# Designing a minibinder for a DUF2505 protein

Our target was a DUF2505 domain-containing protein from Nocardioidaceae.

Target sequence: MSRRIKHELTYDAPLAAVAAMLGDPAFREEVCERQHVLRQTVSVTPAGAGKEVVVDQVQAATGIPSFAKKFVGDEINIVQKEIWTDAERGDIYVTIPGKPGDMKGTVRLEESGGRTTETVSLEIKVGIPLVGGKIEGLIGDLLLKALQRENEVGRDYLSR

Starting binder: DPLSFFSGSYLFLLLIAYIAIIVTQFLLQIEASGDDDDDEAEEKFEKIIRVFREAFEELVKNMDPEEAKEEEKKFNELIEAARKAFKKKLQ

The predicted pose of the binder on its target:
Amino acid sequence: MSRRIKHELTYDAPLAAVAAMLGDPAFREEVCERQHVLRQTVSVTPAGAGKEVVVDQVQAATGIPSFAKKFVGDEINIVQKEIWTDAERGDIYVTIPGKPGDMKGTVRLEESGGRTTETVSLEIKVGIPLVGGKIEGLIGDLLLKALQRENEVGRDYLSR
Amino acid sequence: DPLSFFSGSYLFLLLIAYIAIIVTQFLLQIEASGDDDDDEAEEKFEKIIRVFREAFEELVKNMDPEEAKEEEKKFNELIEAARKAFKKKLQ
């Protein structure tokens, strides 16, 4: 069982500028900081004509009663890995270490008229029988909002 | 399919983990967005809680009644903790 989402982020900038932004650790750190995480580690490594991006973030778990703390912990770790084969095409993989469920998919950049569109397509899987689909729906809603926020950060970054 | 043999308590631990993750993400998004207003945020929060309550009820549907009562106590405690965190974030 899985849910799919697709979202377009738009920028008034050429593709090369958007690709450079996505490979800039400072941009990735700004996105995390806007989300008020406890800490993050961003790694960008050249790989042929493309790059590997890893965003490893930690959030303070909120609303956890004592009986659940052993299983959930005090912190939530989310790791996003992107493998770009060139400046225009990448694969995305997101995990929560030690917890079930993942997101995976693609990102594509296209330029038209001096403007760039970043298309993110993700498949969300929650491996809980009977109820995973409801939870996938909630994750999808949160993800779409997060992508809208990232678009705002990117437009601001590119305007400087 | 190994998932068809999961115990009821393991499934509730998975549900608890997702509640924690989703509530945490929601609260971070409210903080980041500068939230439109408290009524709109509360409506979205209650929708999240409703979905989790529906998921809980589905998981306990065929469970032994005494076991379901015990898991319901844990679920209610978690939801109350989430409500406290949400109200604190609005302050």

Every structure and binding effect here was predicted by computer, and none was measured.

## Mutant 1

We began with three swaps in the binder: Ala55 to Ile, Ala81 to Glu and Ala85 to Ile. Judged against the starting design, the predicted hold on the target was far looser.

No reliable binding pose emerged. The alanines, on helices 2 and 3, had lain by the target's Val131, Pro65 and Gly63 respectively, so larger side chains may have lacked room. We kept the starting design as the running best.

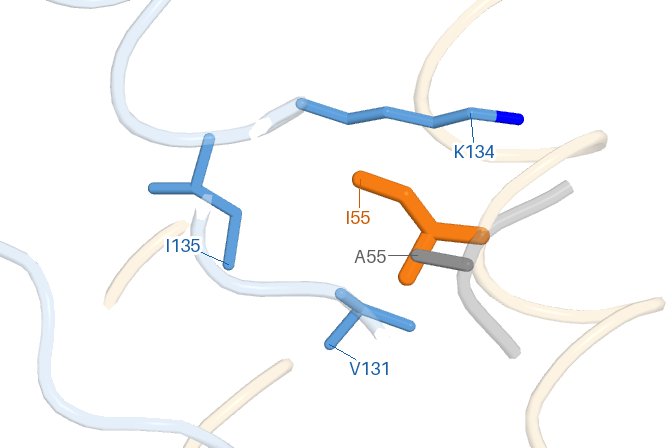
Ala55 to Ile by the target's Val131, Lys134 and Ile135, with the old side chain gray, the new one orange and target residues blue. Each close-up shows one of several predicted models, with close polar atoms joined by dashes; some don't hold up in repeat predictions, and the text doesn't count them.

## Mutant 2

Next came Leu14 to Met, Val51 to Glu and Ala81 to His. My read was a probable large loss in affinity.

Again the binder could not be placed with confidence. Leu14, on helix 1, had rested against the target's Pro100 and Ile128, and Val51 against its Lys134 and Leu138. A charge beside that leucine was plausibly costly, though the swaps could not be separated.

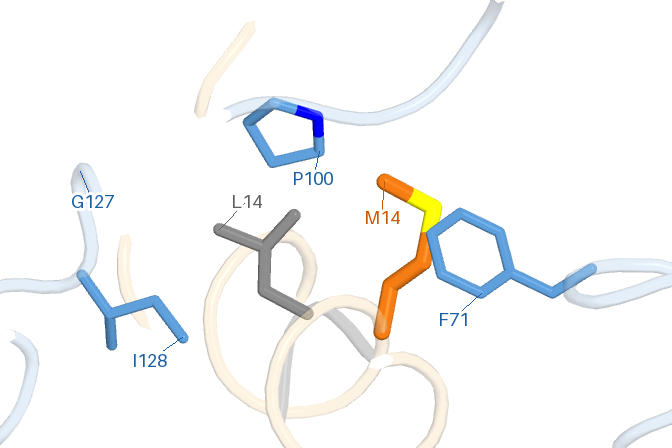
Leu14 to Met, overlaid on the earlier pose, with the target's Phe71, Pro100, Gly127 and Ile128.

## Mutant 3

Then we had Ile16 to Arg, Ala55 to Gly and Ala81 to Gln. Against the running best, these were predicted to make a poorer binder.

The pose shifted. Arg16 reached the target's Phe71, Gln81 traded Pro65 for Phe67, and Gly55 only grazed Val131. The binder's Tyr18 lost its hydrogen bond to the target's Gly101 backbone. Glycine may also have weakened helix 2.

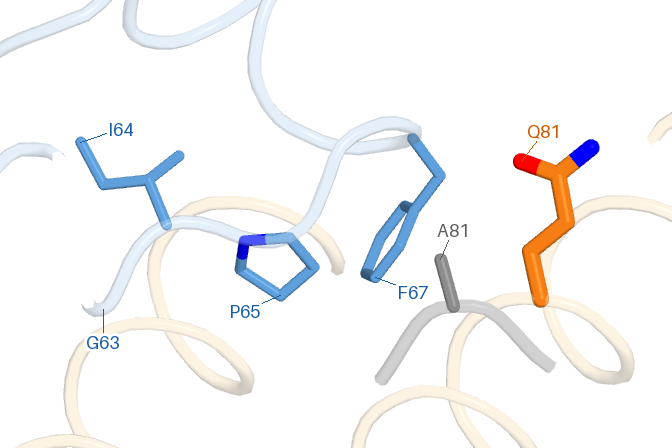
Ala81 to Gln beside the target's Gly63, Ile64, Pro65 and Phe67.

## Mutant 4

This mutant carried Ser33 to Asp, Val51 to Ile and Ala82 to Ser. As a result, predicted affinity was gained.

Ser33, at the end of helix 1, had only brushed the target's Arg149, whereas aspartate formed salt bridges with Lys145 and Arg149. Ile51 kept valine's partners, and Ser82 still just skimmed the target's Gly63. The charge pairing seemed the likeliest explanation, although it was not isolated. All three swaps went forward as the running best.

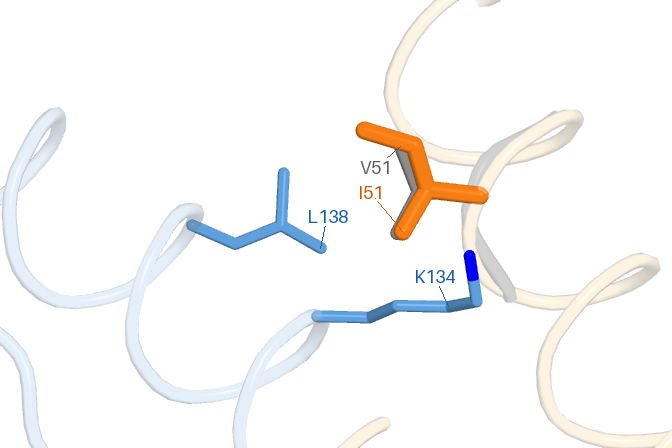
Val51 to Ile against the target's Lys134 and Leu138.

## Mutant 5

With Tyr18 to Ile, Ala55 to Lys and Ala85 to Glu, the modelled grip was far looser than the running best's.

No convincing pose was found. Tyr18 had nestled among the target's Pro100, Val126, Ile128, Ile135 and Ile139, hydrogen bonding to the Pro100 backbone. Isoleucine lacks both its reach and its hydroxyl. Lys55 may also have sat badly beside the target's hydrophobic Val131.

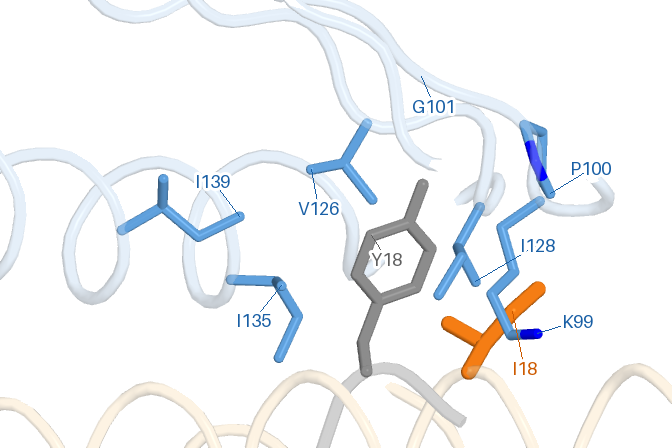
Tyr18 to Ile, overlaid on the earlier pose, among target residues including Pro100, Val126, Ile128 and Ile135.

## Mutant 6

What about Leu14 to Glu, Tyr18 to Gly and Phe26 to Tyr? I read this one as a probable steep drop in affinity.

The pose was uncertain. Glycine removed the whole tyrosine side chain, presumably emptying its pocket. Meanwhile Glu14 put a charge near the target's Ile128, and Tyr26 added a hydroxyl near its Leu142.

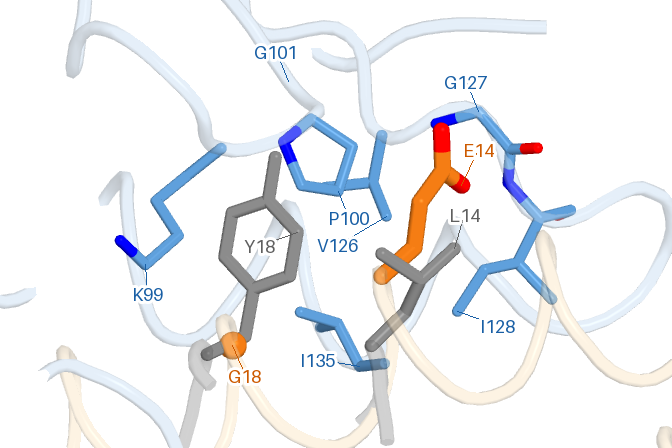
Tyr18 to Gly and Leu14 to Glu near the target's Pro100, Gly101, Val126 and Ile128.

## Mutant 7

Here we had Gln25 to Thr, Phe26 to Tyr and Glu31 to Asp, all on helix 1. They were predicted to leave binding essentially unchanged.

Position 25 exchanged a hydrogen bond to the target's Gln59 for packing against Leu142, which Tyr26 also still touched. The shorter Asp31 hardly reached the target's His36. Small gains and losses may have cancelled, and the running best stayed.

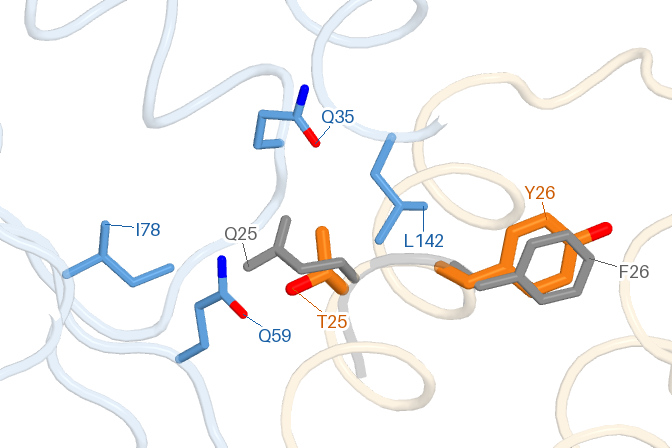
Gln25 to Thr and Phe26 to Tyr with the target's Gln35, Gln59, Ile78 and Leu142.

## Mutant 8

The next swaps were Thr24 to Gln, Glu31 to Asp and Ala55 to Leu. With them, predicted affinity was lost.

Position 24 moved its hydrogen bond from the target's Thr62 backbone to Ala60, and Asp31 again withdrew from His36. Leu55 added contacts with the target's Lys134 and Ile135, but the binder's Phe52 lost Ile135 and its Glu58 lost Val131. The added bulk apparently displaced neighbouring contacts.

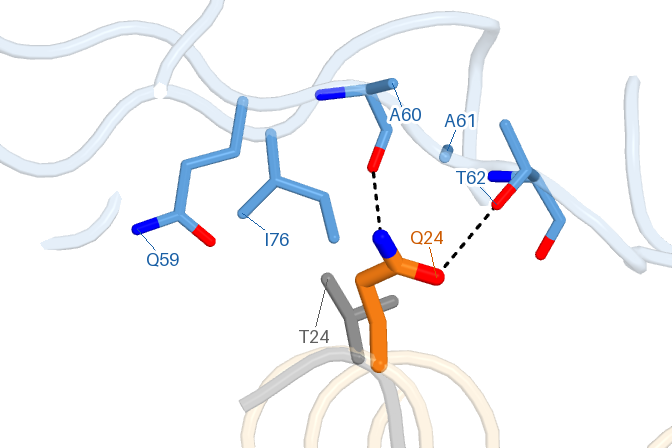
Thr24 to Gln with the target's Gln59, Ala60, Thr62 and Ile76.

## Mutant 9

For Gln25 to Asn, Ala55 to Glu and Leu78 to Phe, the computed hold was much weaker than the running best's.

No dependable pose remained to inspect. Asparagine may have fallen short of the target's Gln59, glutamate brought charge toward its Val131, and phenylalanine may have crowded its Pro65, where Leu78 had rested.

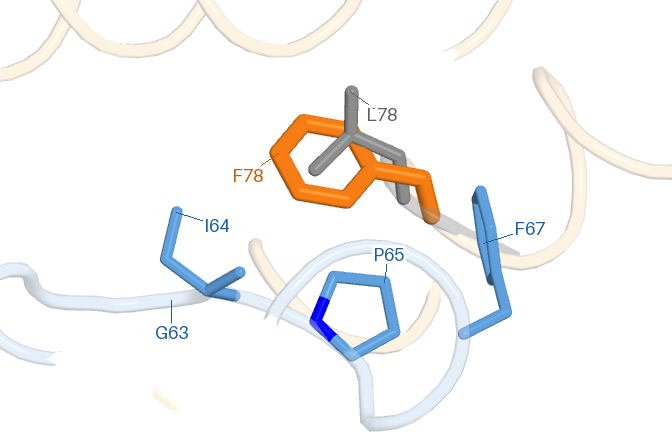
Leu78 to Phe, overlaid on the earlier pose, beside the target's Gly63, Ile64, Pro65 and Phe67.

## Mutant 10

Now consider Ile16 to Met, Ile22 to Met and Glu58 to His. My reading was that affinity probably fell sharply.

The binder's placement was again doubtful. Ile16 had been peripheral, and Glu58 had touched the target's Val131. Ile22, however, had fitted against the target's Leu138, Ile139 and Leu142, a patch that may prefer a branched side chain to flexible methionine.

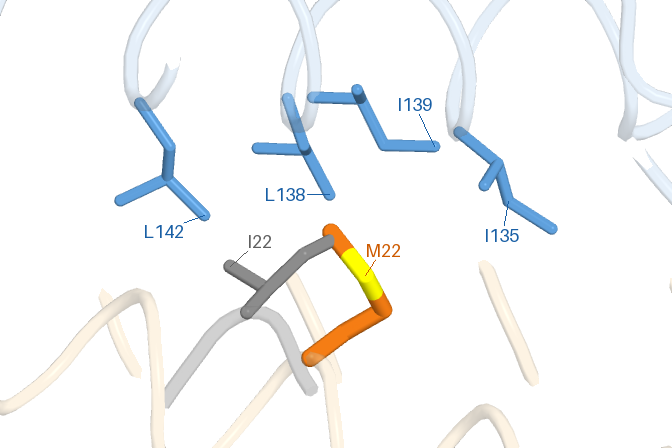
Ile22 to Met facing the target's Ile135, Leu138, Ile139 and Leu142.

## Mutant 11

We then had Ile21 to Leu, Ile51 to Phe and Ala55 to Ile. Against the running best, the prediction was a much poorer binder.

Leu21 still met the target's Ile76 and Ile96, Phe51 kept its partners, and Ile55 gained some. But nearby, the binder's Ile48 lost the target's Leu138, Phe52 lost Ile135, and Glu54 lost its salt bridge to Lys134. I inferred that bulk had wedged helix 2 away.

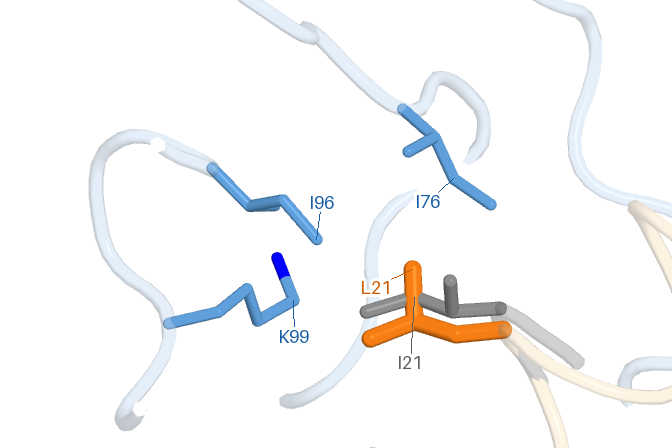
Ile21 to Leu against the target's Ile76, Ile96 and Lys99.

## Mutant 12

Following Tyr18 to Val, Ile21 to Ala and Phe26 to Trp, a great deal of predicted affinity was lost.

No trustworthy pose appeared. Two hydrophobic side chains on helix 1 shrank together, probably leaving gaps by the target's Val126 and Ile76, while tryptophan added bulk near its Leu142.

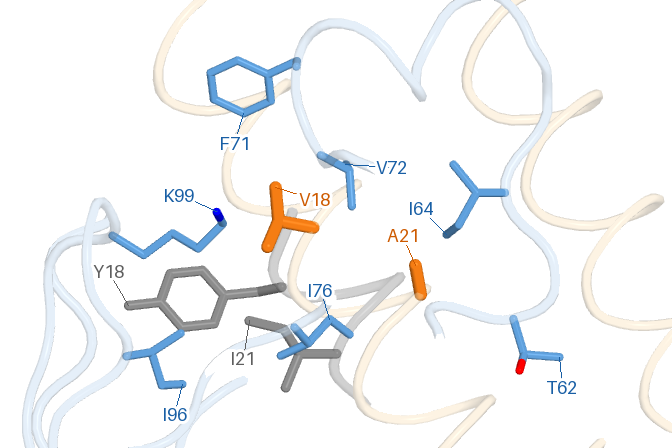
Tyr18 to Val and Ile21 to Ala, overlaid on the earlier pose, with target residues including Val72, Ile76, Ile96 and Lys99.

## Mutant 13

With Thr24 to Arg, Leu28 to Phe and Lys74 to Leu, the predicted hold was far looser than the running best's.

Arg24 hydrogen bonded to the target's Gln59 and the backbones of Gln35 and Ala60, but gave up Thr62 and Ile76. Phe28 moved from the target's Gln59 to His36, displacing the binder's Glu31 contact, while Leu74 stayed on Phe67. Tyr18 also lost packing against the target's Pro100. The new hydrogen bonds apparently could not compensate.

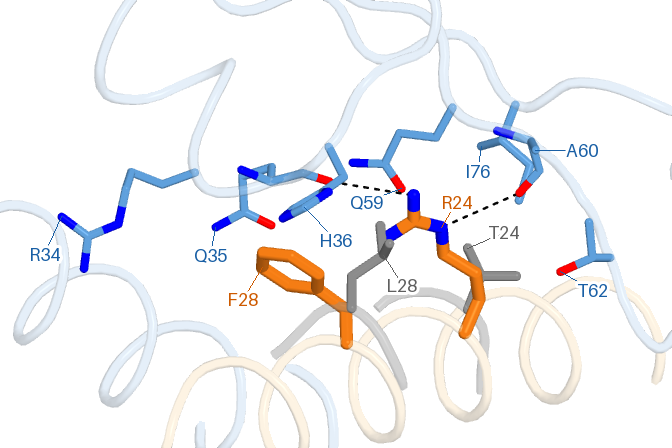
Thr24 to Arg and Leu28 to Phe near the target's Gln35, His36, Gln59, Ala60 and Thr62.

## Mutant 14

Next were Leu14 to Glu, Gln25 to Thr and Lys74 to Gln. My read was a probable gain in affinity.

Glu14 kept the target's Ile128 but left Pro100, Thr25 again traded Gln59 for Leu142, and Gln74 stayed on Phe67. These contacts did not explain the gain, though a more negative binder might suit this lysine-rich surface. With Glu14 and Tyr26 each now tolerated, suspicion in mutant 6 fell on Gly18. All three swaps joined the running best.

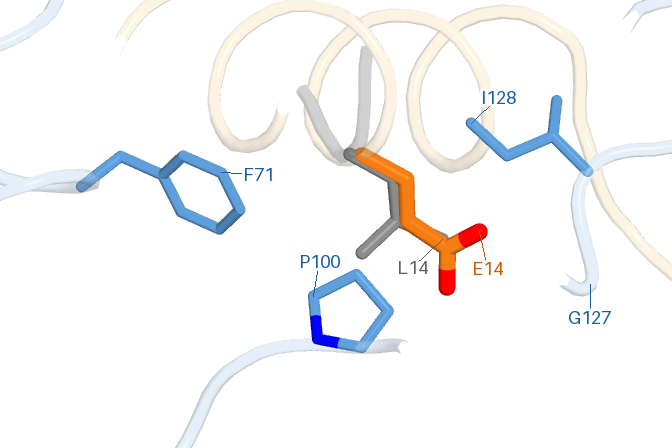
Leu14 to Glu beside the target's Phe71, Pro100, Gly127 and Ile128.

## Mutant 15

Leu13 to Met, Ile48 to Leu and Ala81 to Val were predicted to leave the binder about as good as the running best.

Met13 and Leu48 kept the target's Phe71 and Leu138, respectively. Val81 added the target's Ile64, while the binder's Phe52 lost Ile135. These conservative swaps seemed to balance out and were not carried forward.

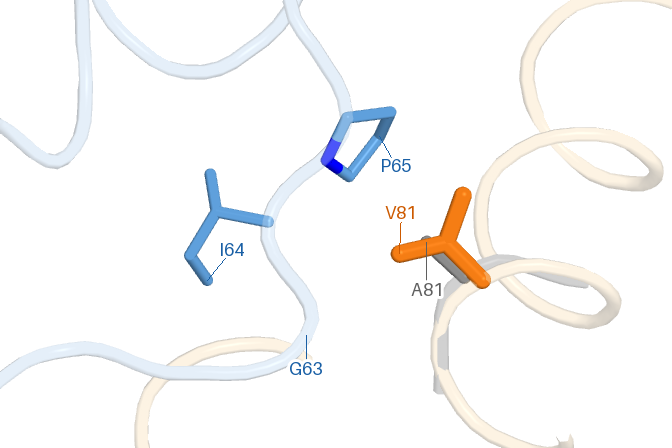
Ala81 to Val against the target's Gly63, Ile64 and Pro65.

## What this target wants

The overall best was mutant 14, which combined its own swaps with those of mutant 4. It had a confidently modelled interface and was predicted to bind better than the start.

Final binder: DPLSFFSGSYLFLELIAYIAIIVTTFLLQIEADGDDDDDEAEEKFEKIIRIFREAFEELVKNMDPEEAKEEEKQFNELIEASRKAFKKKLQ

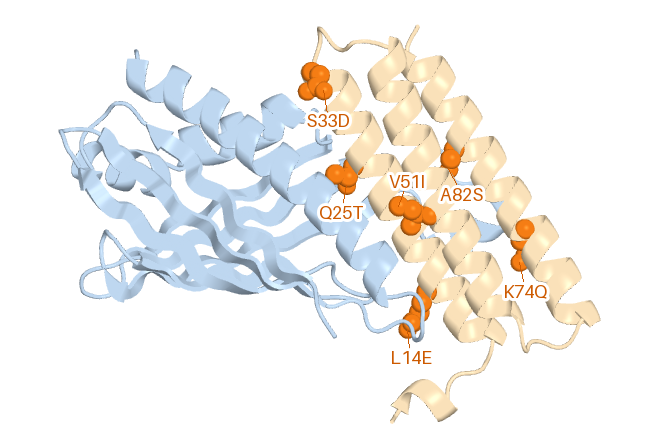
The final complex, with the target pale blue, the binder pale orange and side chains that differ from the start as orange spheres.

Because swaps always came in groups, preferences at single positions remained inferences. On the binder's helix 1, the predictions favored Tyr18, for its ring and its hydrogen bond to the target's backbone, with branched hydrophobic side chains at Ile21 and Ile22. They favored compact Thr24 by the target's Thr62, an aromatic ring at position 26, and acidic Asp33 facing the target's Lys145 and Arg149. Glu14, Thr25 and Gln74 were favored as a set.

On helix 2, the predictions favored medium-sized aliphatic residues at positions 48 and 51 and Phe52 against the target's Leu138, with Glu54 paired to its Lys134. Alanine was preferred at position 55, where every replacement belonged to a mutant predicted to bind worse. On helix 3, the target's Pro65 seemed to suit Leu78 and a small nonpolar residue at position 81.

The predictions argued against shrinking Tyr18, lengthening Thr24, or putting charge or bulk at positions 51, 55 and 81. Extra contacts at one residue often came at the expense of its neighbours.